# Shaping a nanobody against cingulin

The target is cingulin from Bacilli, possibly a single domain of it.

Target sequence: MALIDIIEKQLADTQRKISDLDDAYHHSCCQFEEKLDDLSVRKNKIINMLQETYDAVEYDLRYSNDSSDMMTLNRILDSYHDDLEQAYHKEYYALSAQEEEYRANYIRQRSEHELTFEELQREKKRELMK

Starting nanobody, numbered sequentially rather than by an antibody scheme: QVQLVESGGGLVQPGGSLRLSCAASGFDFDDYDMNWVRQPPGKGLEWVSAISYSSGNTYYADSVEGRFTIIRDNDKKMVYLQMTSLKTEDTAVYYCARVKRPSSGGGRLSLDPEGQGTQVTVSS

Computed backbone of the complex, before any changes:
Amino acid sequence: MALIDIIEKQLADTQRKISDLDDAYHHSCCQFEEKLDDLSVRKNKIINMLQETYDAVEYDLRYSNDSSDMMTLNRILDSYHDDLEQAYHKEYYALSAQEEEYRANYIRQRSEHELTFEELQREKKRELMK
Amino acid sequence: QVQLVESGGGLVQPGGSLRLSCAASGFDFDDYDMNWVRQPPGKGLEWVSAISYSSGNTYYADSVEGRFTIIRDNDKKMVYLQMTSLKTEDTAVYYCARVKRPSSGGGRLSLDPEGQGTQVTVSS
């Protein structure tokens, strides 16, 4: 196989590596968006359950006419809501850091392949000028 | 020009304490939740802590809760991470990062701009 044919194969192989990285990164971004959407959906389901609990207990307490019991209910439900917000934000930031790591690694690897491709193109040009 | 400059790292023994600082410039600091992330040797980024734009809420990874405290000073455009009871597992390069607050469309955590970070080494 002539040297120029070897260089051409290496160029093609490098381009396939870049394409595979781009496809894998696109897939990772889609999975990350799905994870964030799932996190939001799960949070909203819990918020709805807290609202339903409030409505049911408030209805039962209506006949007692005791404001102390309503204040206790509100304090308990505010505490659950605060715990939910804490859990949501912890997971959100953790997922976000994982995506940023993936992105940083993708950029680095793609740049390495782009440099290799450029070096091979220069080698091809030198060989063709012989 | 947007900048985040981390400082305050160093070498410390297990059980020791350090205070990291992050100086922010070139953006509307009050519109962002501020975060600390870290990168242990040979590993990926790990989220550590966040503080809301108003200082009303603080968040901590389970691995640092009770040991680390995040603080912000909006007048000085500074974020701090007070670290105590340090463990060898806390060894990492620490970066601060910003996230646009949810009222601005729910931004993502970003290391753009990425500072140089500040090295924390916990070793006996």
């Amino acid at each position: 196989m002539a040297l120029i044919d070897i260089i051409e194969k290496q160029l093609a192989d490098t381009q396939r590596k870049i394409s595979d990285l781009d496809d894998a990164y696109h897939h990772s971004c889609c999975q990350f968006e799905e994870k964030l959407d799932d996190l939001s959906v799960r949070k909203n389901k819990i918020i709805n359950m807290l609202q339903e609990t409030y409505d049911a207990v408030e209805y039962d307490l209506r006949y007692s006419n005791d404001s102390s019991d309503m204040m206790t209910l509100n304090r308990i439900l505010d505490s659950y809501h605060d715990d939910l917000e804490q859990a949501y934000h912890k997971e959100y930031y953790a997922l976000s850091a994982q995506e940023e790591e993936y992105r940083a690694n993708y950029i680095r690897q793609r740049s390495e392949h782009e440099l290799t491709f450029e070096e091979l193109q220069r080698e091809k040009k030198r060989e063709l000028m012989k | 020009q947007v900048q985040l400059v981390e400082s305050g790292g160093g070498l410390v023994q297990p059980g020791g304490s350090l205070r990291l600082s992050c100086a922010a410039s070139g953006f509307d600091f009050d519109d962002y939740d501020m975060n600390w992330v870290r990168q242990p040797p040979g590993k990926g980024l790990e989220w550590v802590s966040a503080i809301s734009y108003s200082s009303g809420n603080t968040y901590y990874a389970d691995s640092v809760e009770g040991r680390f405290t995040i603080i912000r000073d909006n007048d000085k455009k500074m974020v701090y991470l007070q670290m105590t009871s340090l463990k060898t597992e806390d060894t990492a390069v620490y970066y601060c990062a910003r996230v646009k607050r949810p009222s601005s469309g729910g931004g993502r955590l970003s290391l753009d701009p990425e500072g140089q970070g500040t090295q924390v080494t916990v070793s006996s």

All structures and binding effects here are computed, not measured.

## The CDR3 loop

Problem: What does Pro113Arg, at the end of the binder's CDR3 loop, do to the starting design?

Solution: It brings a predicted gain and becomes the incumbent, the best design so far. Proline has no stable partner, whereas arginine lies against target Glu100 and forms a salt bridge with it. A positive charge plausibly suits this acidic stretch of helix, although the pose also shifts, bringing binder Leu111 against target Ala97.

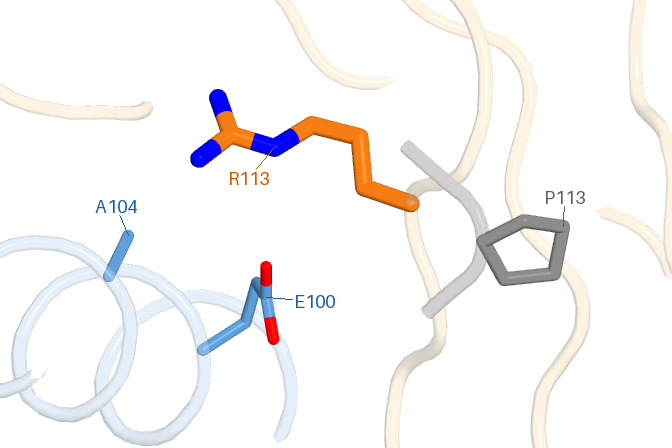
Pro113Arg near target Glu100 and Ala104, with the old side chain gray, the new one orange and target residues blue. Each close-up shows one of several predicted models, with close polar atoms joined by dashes; the description keeps to bonds found in a majority of the models.

Problem: How does Pro102Met + Ser103Glu, earlier in CDR3, fare?

Solution: This variant is expected to be a stronger binder, and both changes carry forward. Proline touches only target Tyr92, while the longer methionine also reaches Tyr88 and His89. Binder position 103 has no lasting contact before or after. Covering more aromatic surface may help, but the two changes are not tested separately.

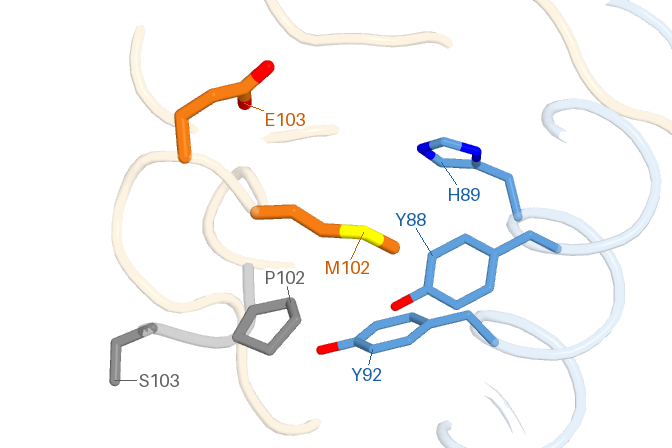
Pro102Met + Ser103Glu beside target Tyr88, His89 and Tyr92.

## Around the target's aromatic patch

Problem: What happens with Asn35Phe + Met102Tyr, which places rings just after CDR1 and within CDR3?

Solution: The result is a large predicted loss. In the incumbent, Asn35 rests against target Tyr93, and Met102 against target Tyr88, His89 and Tyr92. The rigid rings may crowd these sites, but the variant cannot be placed reliably, so its contacts are unknown.

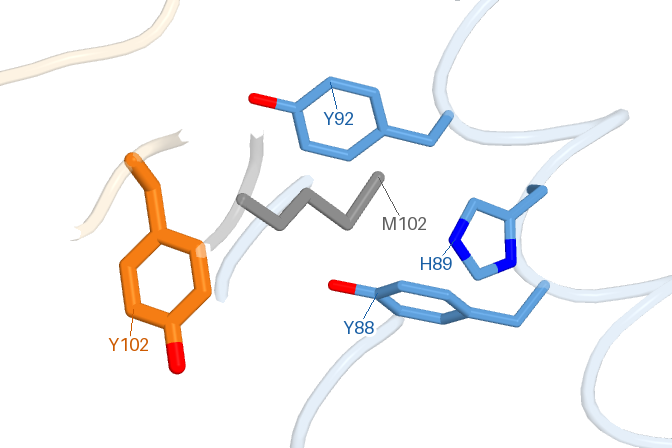
Met102Tyr overlaid on the incumbent's pose, with target Tyr88, His89 and Tyr92.

Problem: Where does Asp33Ser + Tyr59Arg, in CDR1 and the strand after CDR2, lead?

Solution: A much weaker binder is expected. Binder Asp33 hydrogen-bonds to target Tyr93, and binder Tyr59 spreads across target Gln86, His89, Lys90 and Tyr93. No dependable pose emerges for the variant. Serine may be too short to keep the bond, and arginine may be unwelcome beside the target's lysine.

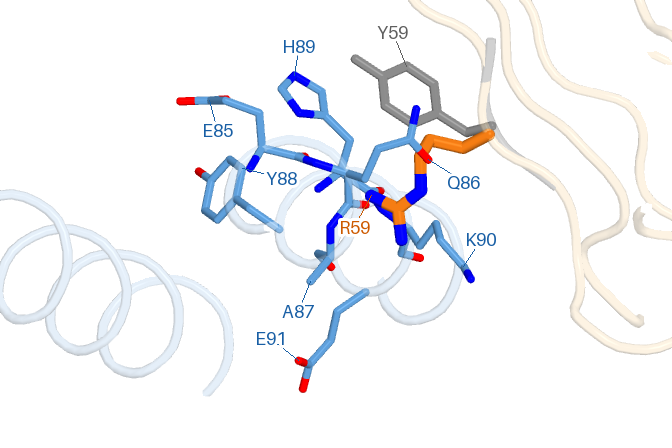
Tyr59Arg overlaid on the incumbent's pose, near target Gln86, His89 and Lys90.

## CDR3 and the target's glutamates

Problem: What is the effect of Arg108Ile, in the middle of CDR3?

Solution: It causes a large predicted loss. Arginine only grazes target Glu99 in this incumbent, while isoleucine settles against target Phe32, Glu33 and Leu36. Elsewhere, contacts are traded, and binder Gly107 loses its backbone hydrogen bond to target Tyr92. The new hydrophobic packing may come at the expense of the rest of the loop's fit.

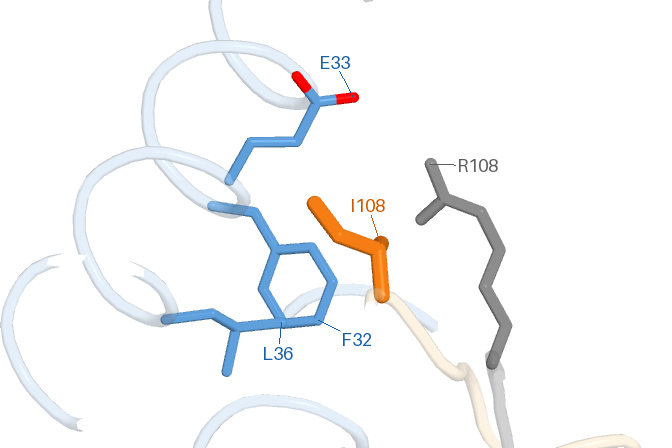
Arg108Ile with target Phe32, Glu33 and Leu36.

Problem: How does Arg108Leu + Arg113Gly, removing two positive charges from CDR3, compare?

Solution: It is expected to be a weaker binder. Leucine swaps arginine's glancing contact with target Glu99 for one with target Tyr92. Glycine gives up the salt bridge from binder Arg113, which in this incumbent goes to target Glu101, and the pose shifts. The missing charge pair is a likely contributor.

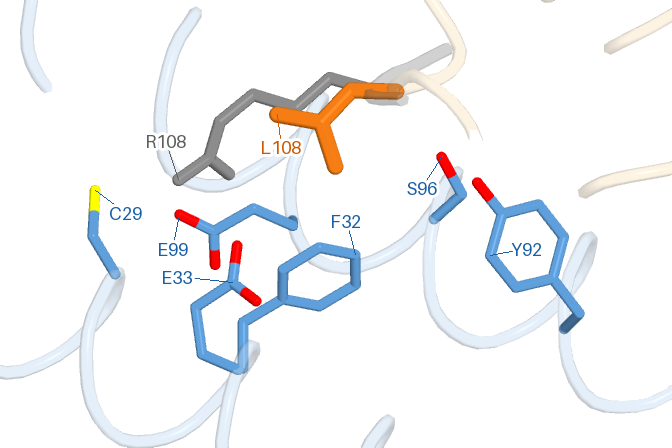
Arg108Leu among target Phe32, Glu33, Tyr92 and Glu99.

## The surface facing target Tyr93

Problem: What comes of Thr58Ser + Tyr59Leu, shrinking two neighbors after CDR2?

Solution: A large predicted loss follows. Serine lacks threonine's backbone hydrogen bond to target Gln86. Leucine still meets target Gln86, His89 and Tyr93, but no longer Lys90. A broad, flat tyrosine may seat this strand on the helix better than a branched side chain does.

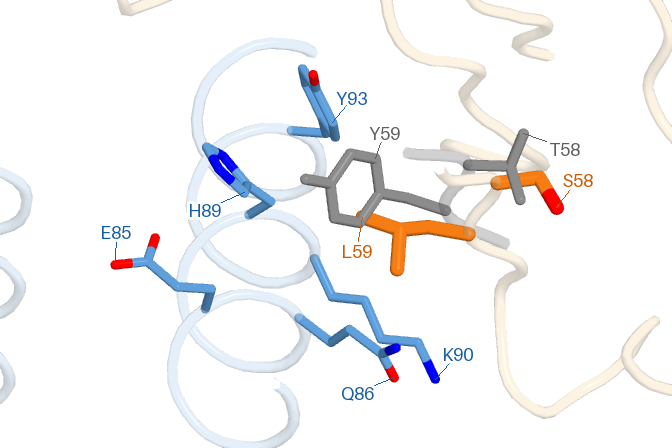
Thr58Ser + Tyr59Leu facing target Gln86, His89, Lys90 and Tyr93.

Problem: What about Tyr59Gln + Val99Trp, removing that ring and adding one at the base of CDR3?

Solution: This variant is expected to be a far weaker binder, and its placement is uncertain. Binder Tyr59 and Val99 both touch target Tyr93 in the incumbent. Glutamine may offer too little surface, tryptophan may need too much room, or both.

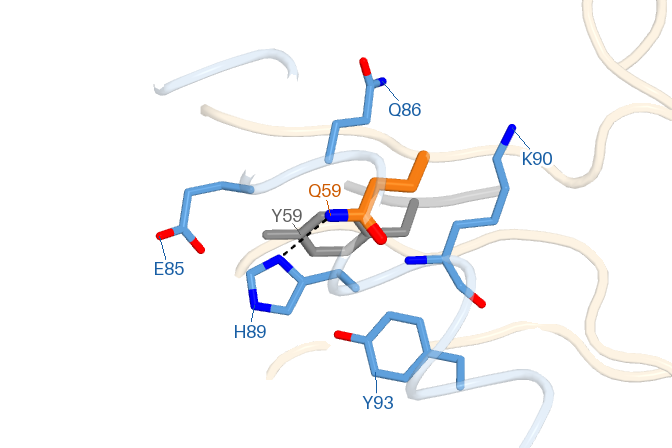
Tyr59Gln with target Gln86, His89, Lys90 and Tyr93.

Problem: How does the binder respond to Asp33Gly alone, in CDR1?

Solution: The predicted loss is large, with no trustworthy pose. Aspartate both nestles against target Tyr93 and hydrogen-bonds to it, and glycine has no side chain for either job. This single change shows that the position matters in the model, whether through those contacts or because glycine loosens the loop.

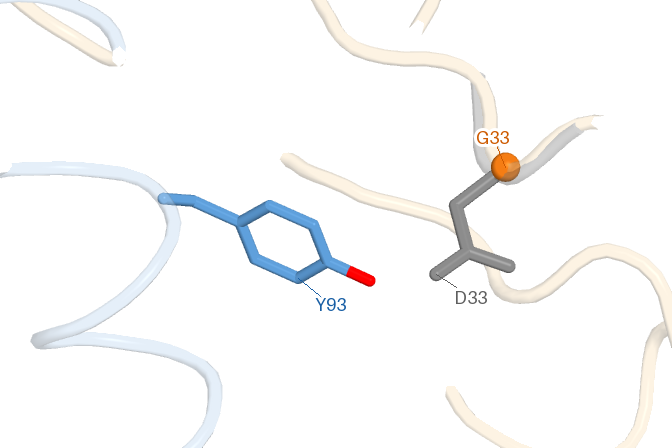
Asp33Gly overlaid on the incumbent's pose, with target Tyr93.

## The loops along the target's helices

Problem: What does Arg108Ser + Arg113Pro do in CDR3?

Solution: It produces a large predicted loss. Serine merely brushes target Leu36 and Tyr92, much as arginine brushes Glu99. Proline cannot keep the salt bridge to target Glu101, and binder Asp33 loses its packing against target Tyr93. Nothing obvious compensates.

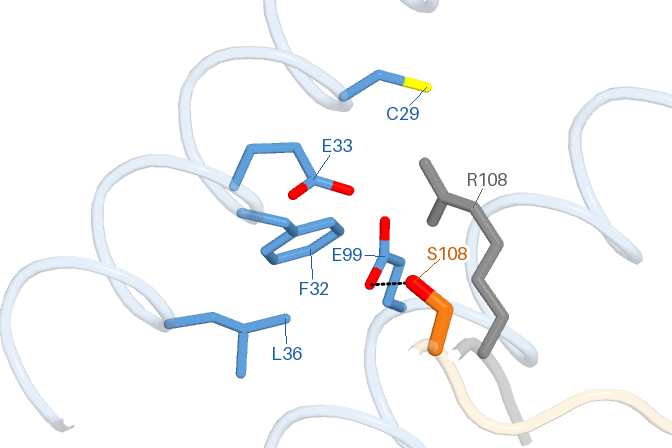
Arg108Ser near target Phe32, Glu33, Leu36 and Glu99.

Problem: How does Val99Leu + Arg113Phe, at the two ends of CDR3, turn out?

Solution: Binding is expected to be much weaker. The incumbent's valine sits against target Tyr93, and its arginine pairs with target Glu101. Leucine adds bulk and phenylalanine removes charge, but without a reliable pose the cause stays open.

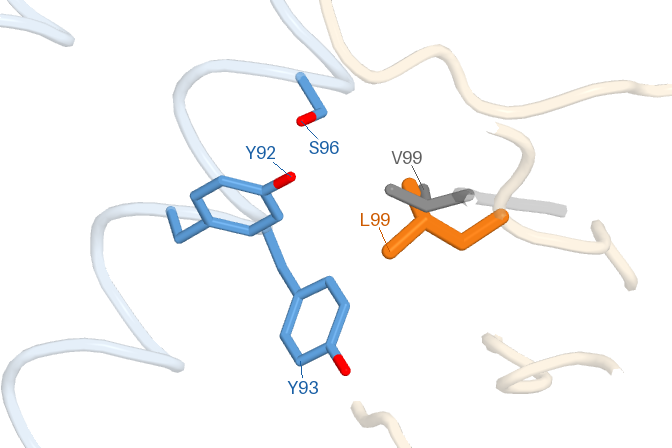
Val99Leu beside target Tyr92, Tyr93 and Ser96.

Problem: What if Met102Pro + Arg113Pro restores both original CDR3 prolines?

Solution: The outcome is a predicted loss. Neither proline holds a steady contact, so the binder gives up both methionine's packing on target Tyr88, His89 and Tyr92 and arginine's salt bridge to target Glu101. Either could contribute.

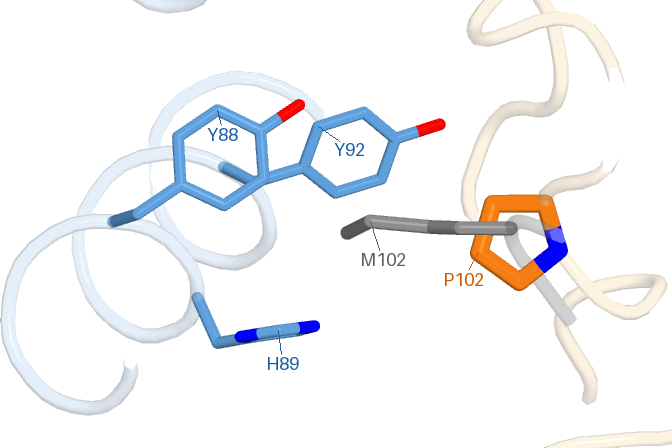
Met102Pro with target Tyr88, His89 and Tyr92.

Problem: How do the neutral, polar side chains of Arg108Asn + Arg113Tyr fare in CDR3?

Solution: They give a large predicted loss. Asparagine finds no stable partner where arginine skimmed target Glu99. Tyrosine leans on target Glu100 but cannot replace the salt bridge to Glu101, suggesting that packing is a poor substitute for charge at this acidic site.

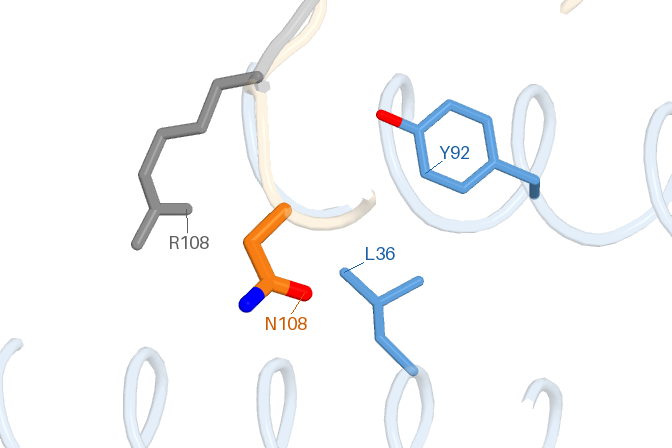
Arg108Asn with target Leu36 and Tyr92.

Problem: What follows from Asp33Arg + Gly107Tyr, in CDR1 and CDR3?

Solution: The variant is expected to be a much weaker binder and has no credible pose. Arginine replaces the short hydrogen-bond acceptor facing target Tyr93 with a long donor. Tyrosine adds bulk where glycine's backbone bonds to target Tyr92. Either change might disrupt the fit.

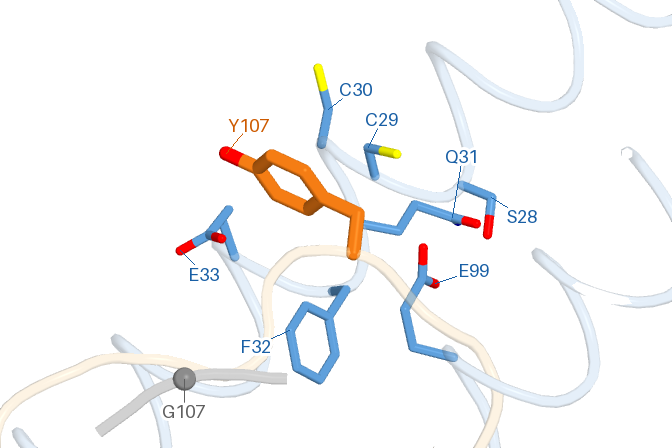
Gly107Tyr overlaid on the incumbent's pose, near target Cys29, Phe32, Glu33 and Glu99.

Problem: What does Met102Pro + Leu109Gly, altering CDR3's flexibility at two points, do?

Solution: It yields a predicted gain and becomes the incumbent. Proline keeps methionine's contacts with target Tyr88 and Tyr92, though not His89. Glycine trades leucine's packing on target Ser96, Ala97 and Glu100 for a backbone hydrogen bond to Glu99. Further backbone bonds join binder Tyr60 to target Lys90, and binder Lys100 to target Tyr92. Since Met102Pro also appears in a losing variant, context seems important: glycine may let the loop settle differently.

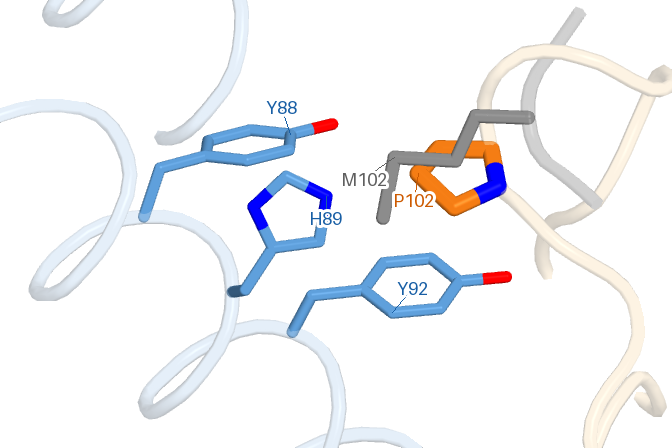
Met102Pro beside target Tyr88, His89 and Tyr92.

Problem: How does this CDR3 respond to Arg101Ser + Arg108Ile?

Solution: A stronger binder is expected, and the variant takes over as incumbent. Binder position 101 only grazes target Tyr92 either way. Binder Arg108 had come to lie against target Cys29, Glu33 and Glu99, with a salt bridge to Glu33. Isoleucine loses that bridge and the cysteine contact, but touches both glutamates and target Phe32, a natural hydrophobic partner. Arg108Ile alone gives a large predicted loss in the earlier loop, so its value probably depends on its neighbors, and Arg101Ser may also contribute.

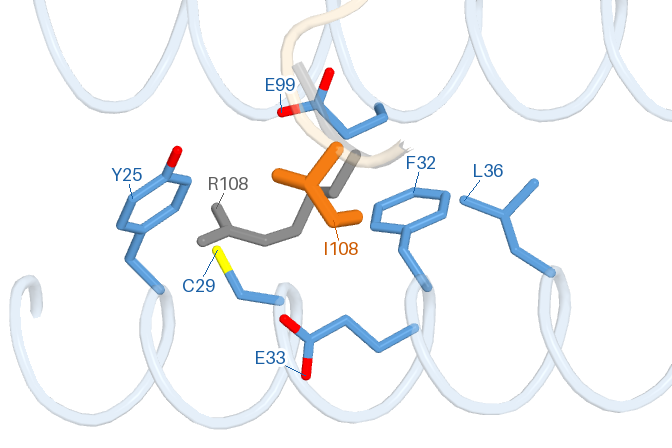
Arg108Ile among target Cys29, Phe32, Glu33 and Glu99.

Problem: What is the effect of Ser110Tyr + Arg113Gly, late in CDR3?

Solution: It is a predicted loss. Tyrosine exchanges serine's hydrogen bond to target Tyr92 for packing on Phe32 and Glu99. Glycine removes the salt bridge, now with target Glu100, and binder Glu114 ends up near that same glutamate, where like charges may repel.

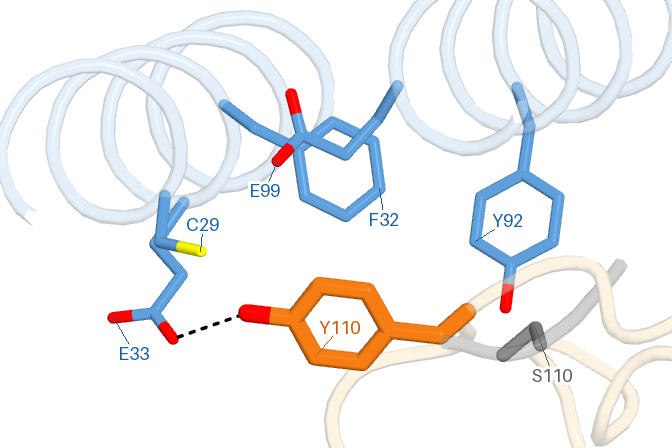
Ser110Tyr with target Phe32, Tyr92 and Glu99.

Problem: How does Ala50Met + Leu111Trp, enlarging residues at the edge of CDR2 and in CDR3, compare?

Solution: It is expected to be a far weaker binder. Methionine touches target Tyr93 as alanine does. Tryptophan keeps leucine's packing on target Ser96, Ala97 and Glu100, but a backbone hydrogen bond to target Arg103 gives way to a bond with the backbone of Ser96. Although some contacts appear elsewhere, binder Asp33, Trp47 and Tyr59 each lose packing, hinting that the added bulk unsettles the core.

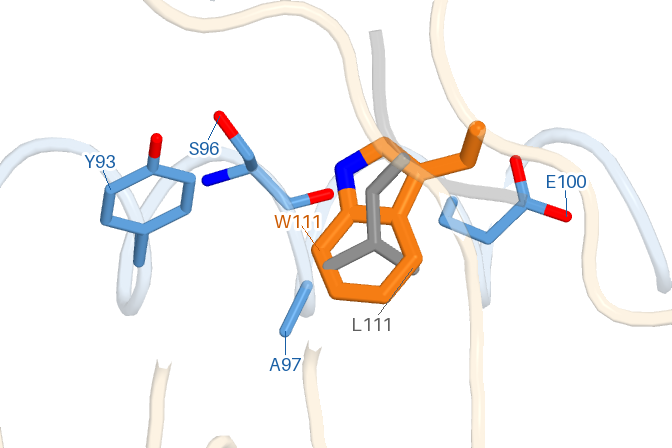
Leu111Trp beside target Tyr93, Ser96, Ala97 and Glu100.

## The whole interface

The best design carries Arg101Ser + Ser103Glu + Arg108Ile + Leu109Gly + Pro113Arg, with position 102 back at proline. It shows a large predicted gain over the start and has a confidently modelled interface.

Final sequence: QVQLVESGGGLVQPGGSLRLSCAASGFDFDDYDMNWVRQPPGKGLEWVSAISYSSGNTYYADSVEGRFTIIRDNDKKMVYLQMTSLKTEDTAVYYCARVKSPESGGGIGSLDREGQGTQVTVSS

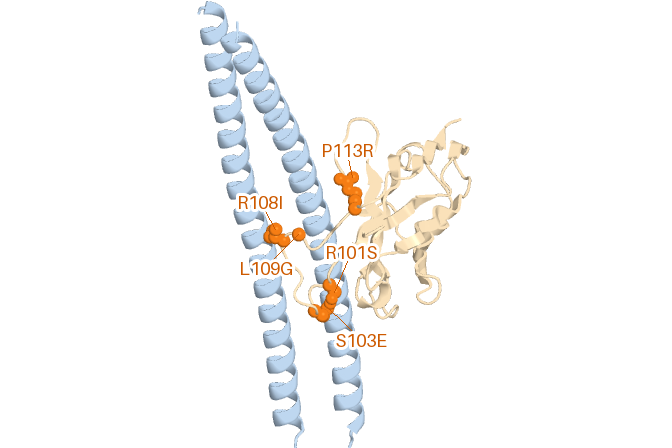
The final complex, with the target pale blue, the binder pale orange and side chains that differ from the start as orange spheres.

The predictions favor a close fit around target Tyr93, built from binder Asp33, Asn35, Trp47, Ala50, Tyr59 and Val99. That means a short hydrogen-bond acceptor at 33, a broad aromatic ring at 59 and compact side chains at 35, 50 and 99. Every variant that alters this cluster gives a large predicted loss, though only Asp33 is changed alone.

At target Glu100 and Glu101, they favor a positive charge, supplied by binder Arg113. Elsewhere in CDR3, the preferred combination has Pro102 against the target's aromatic patch, Gly109 and Ser110 making hydrogen bonds, and Leu111 lying along the helix. Hydrophobic Ile108 is favored only alongside the other loop changes.

The predictions argue against crowding target Tyr93, removing the charge at binder position 113, and adding local packing at the cost of the loop's hydrogen bonds to the target.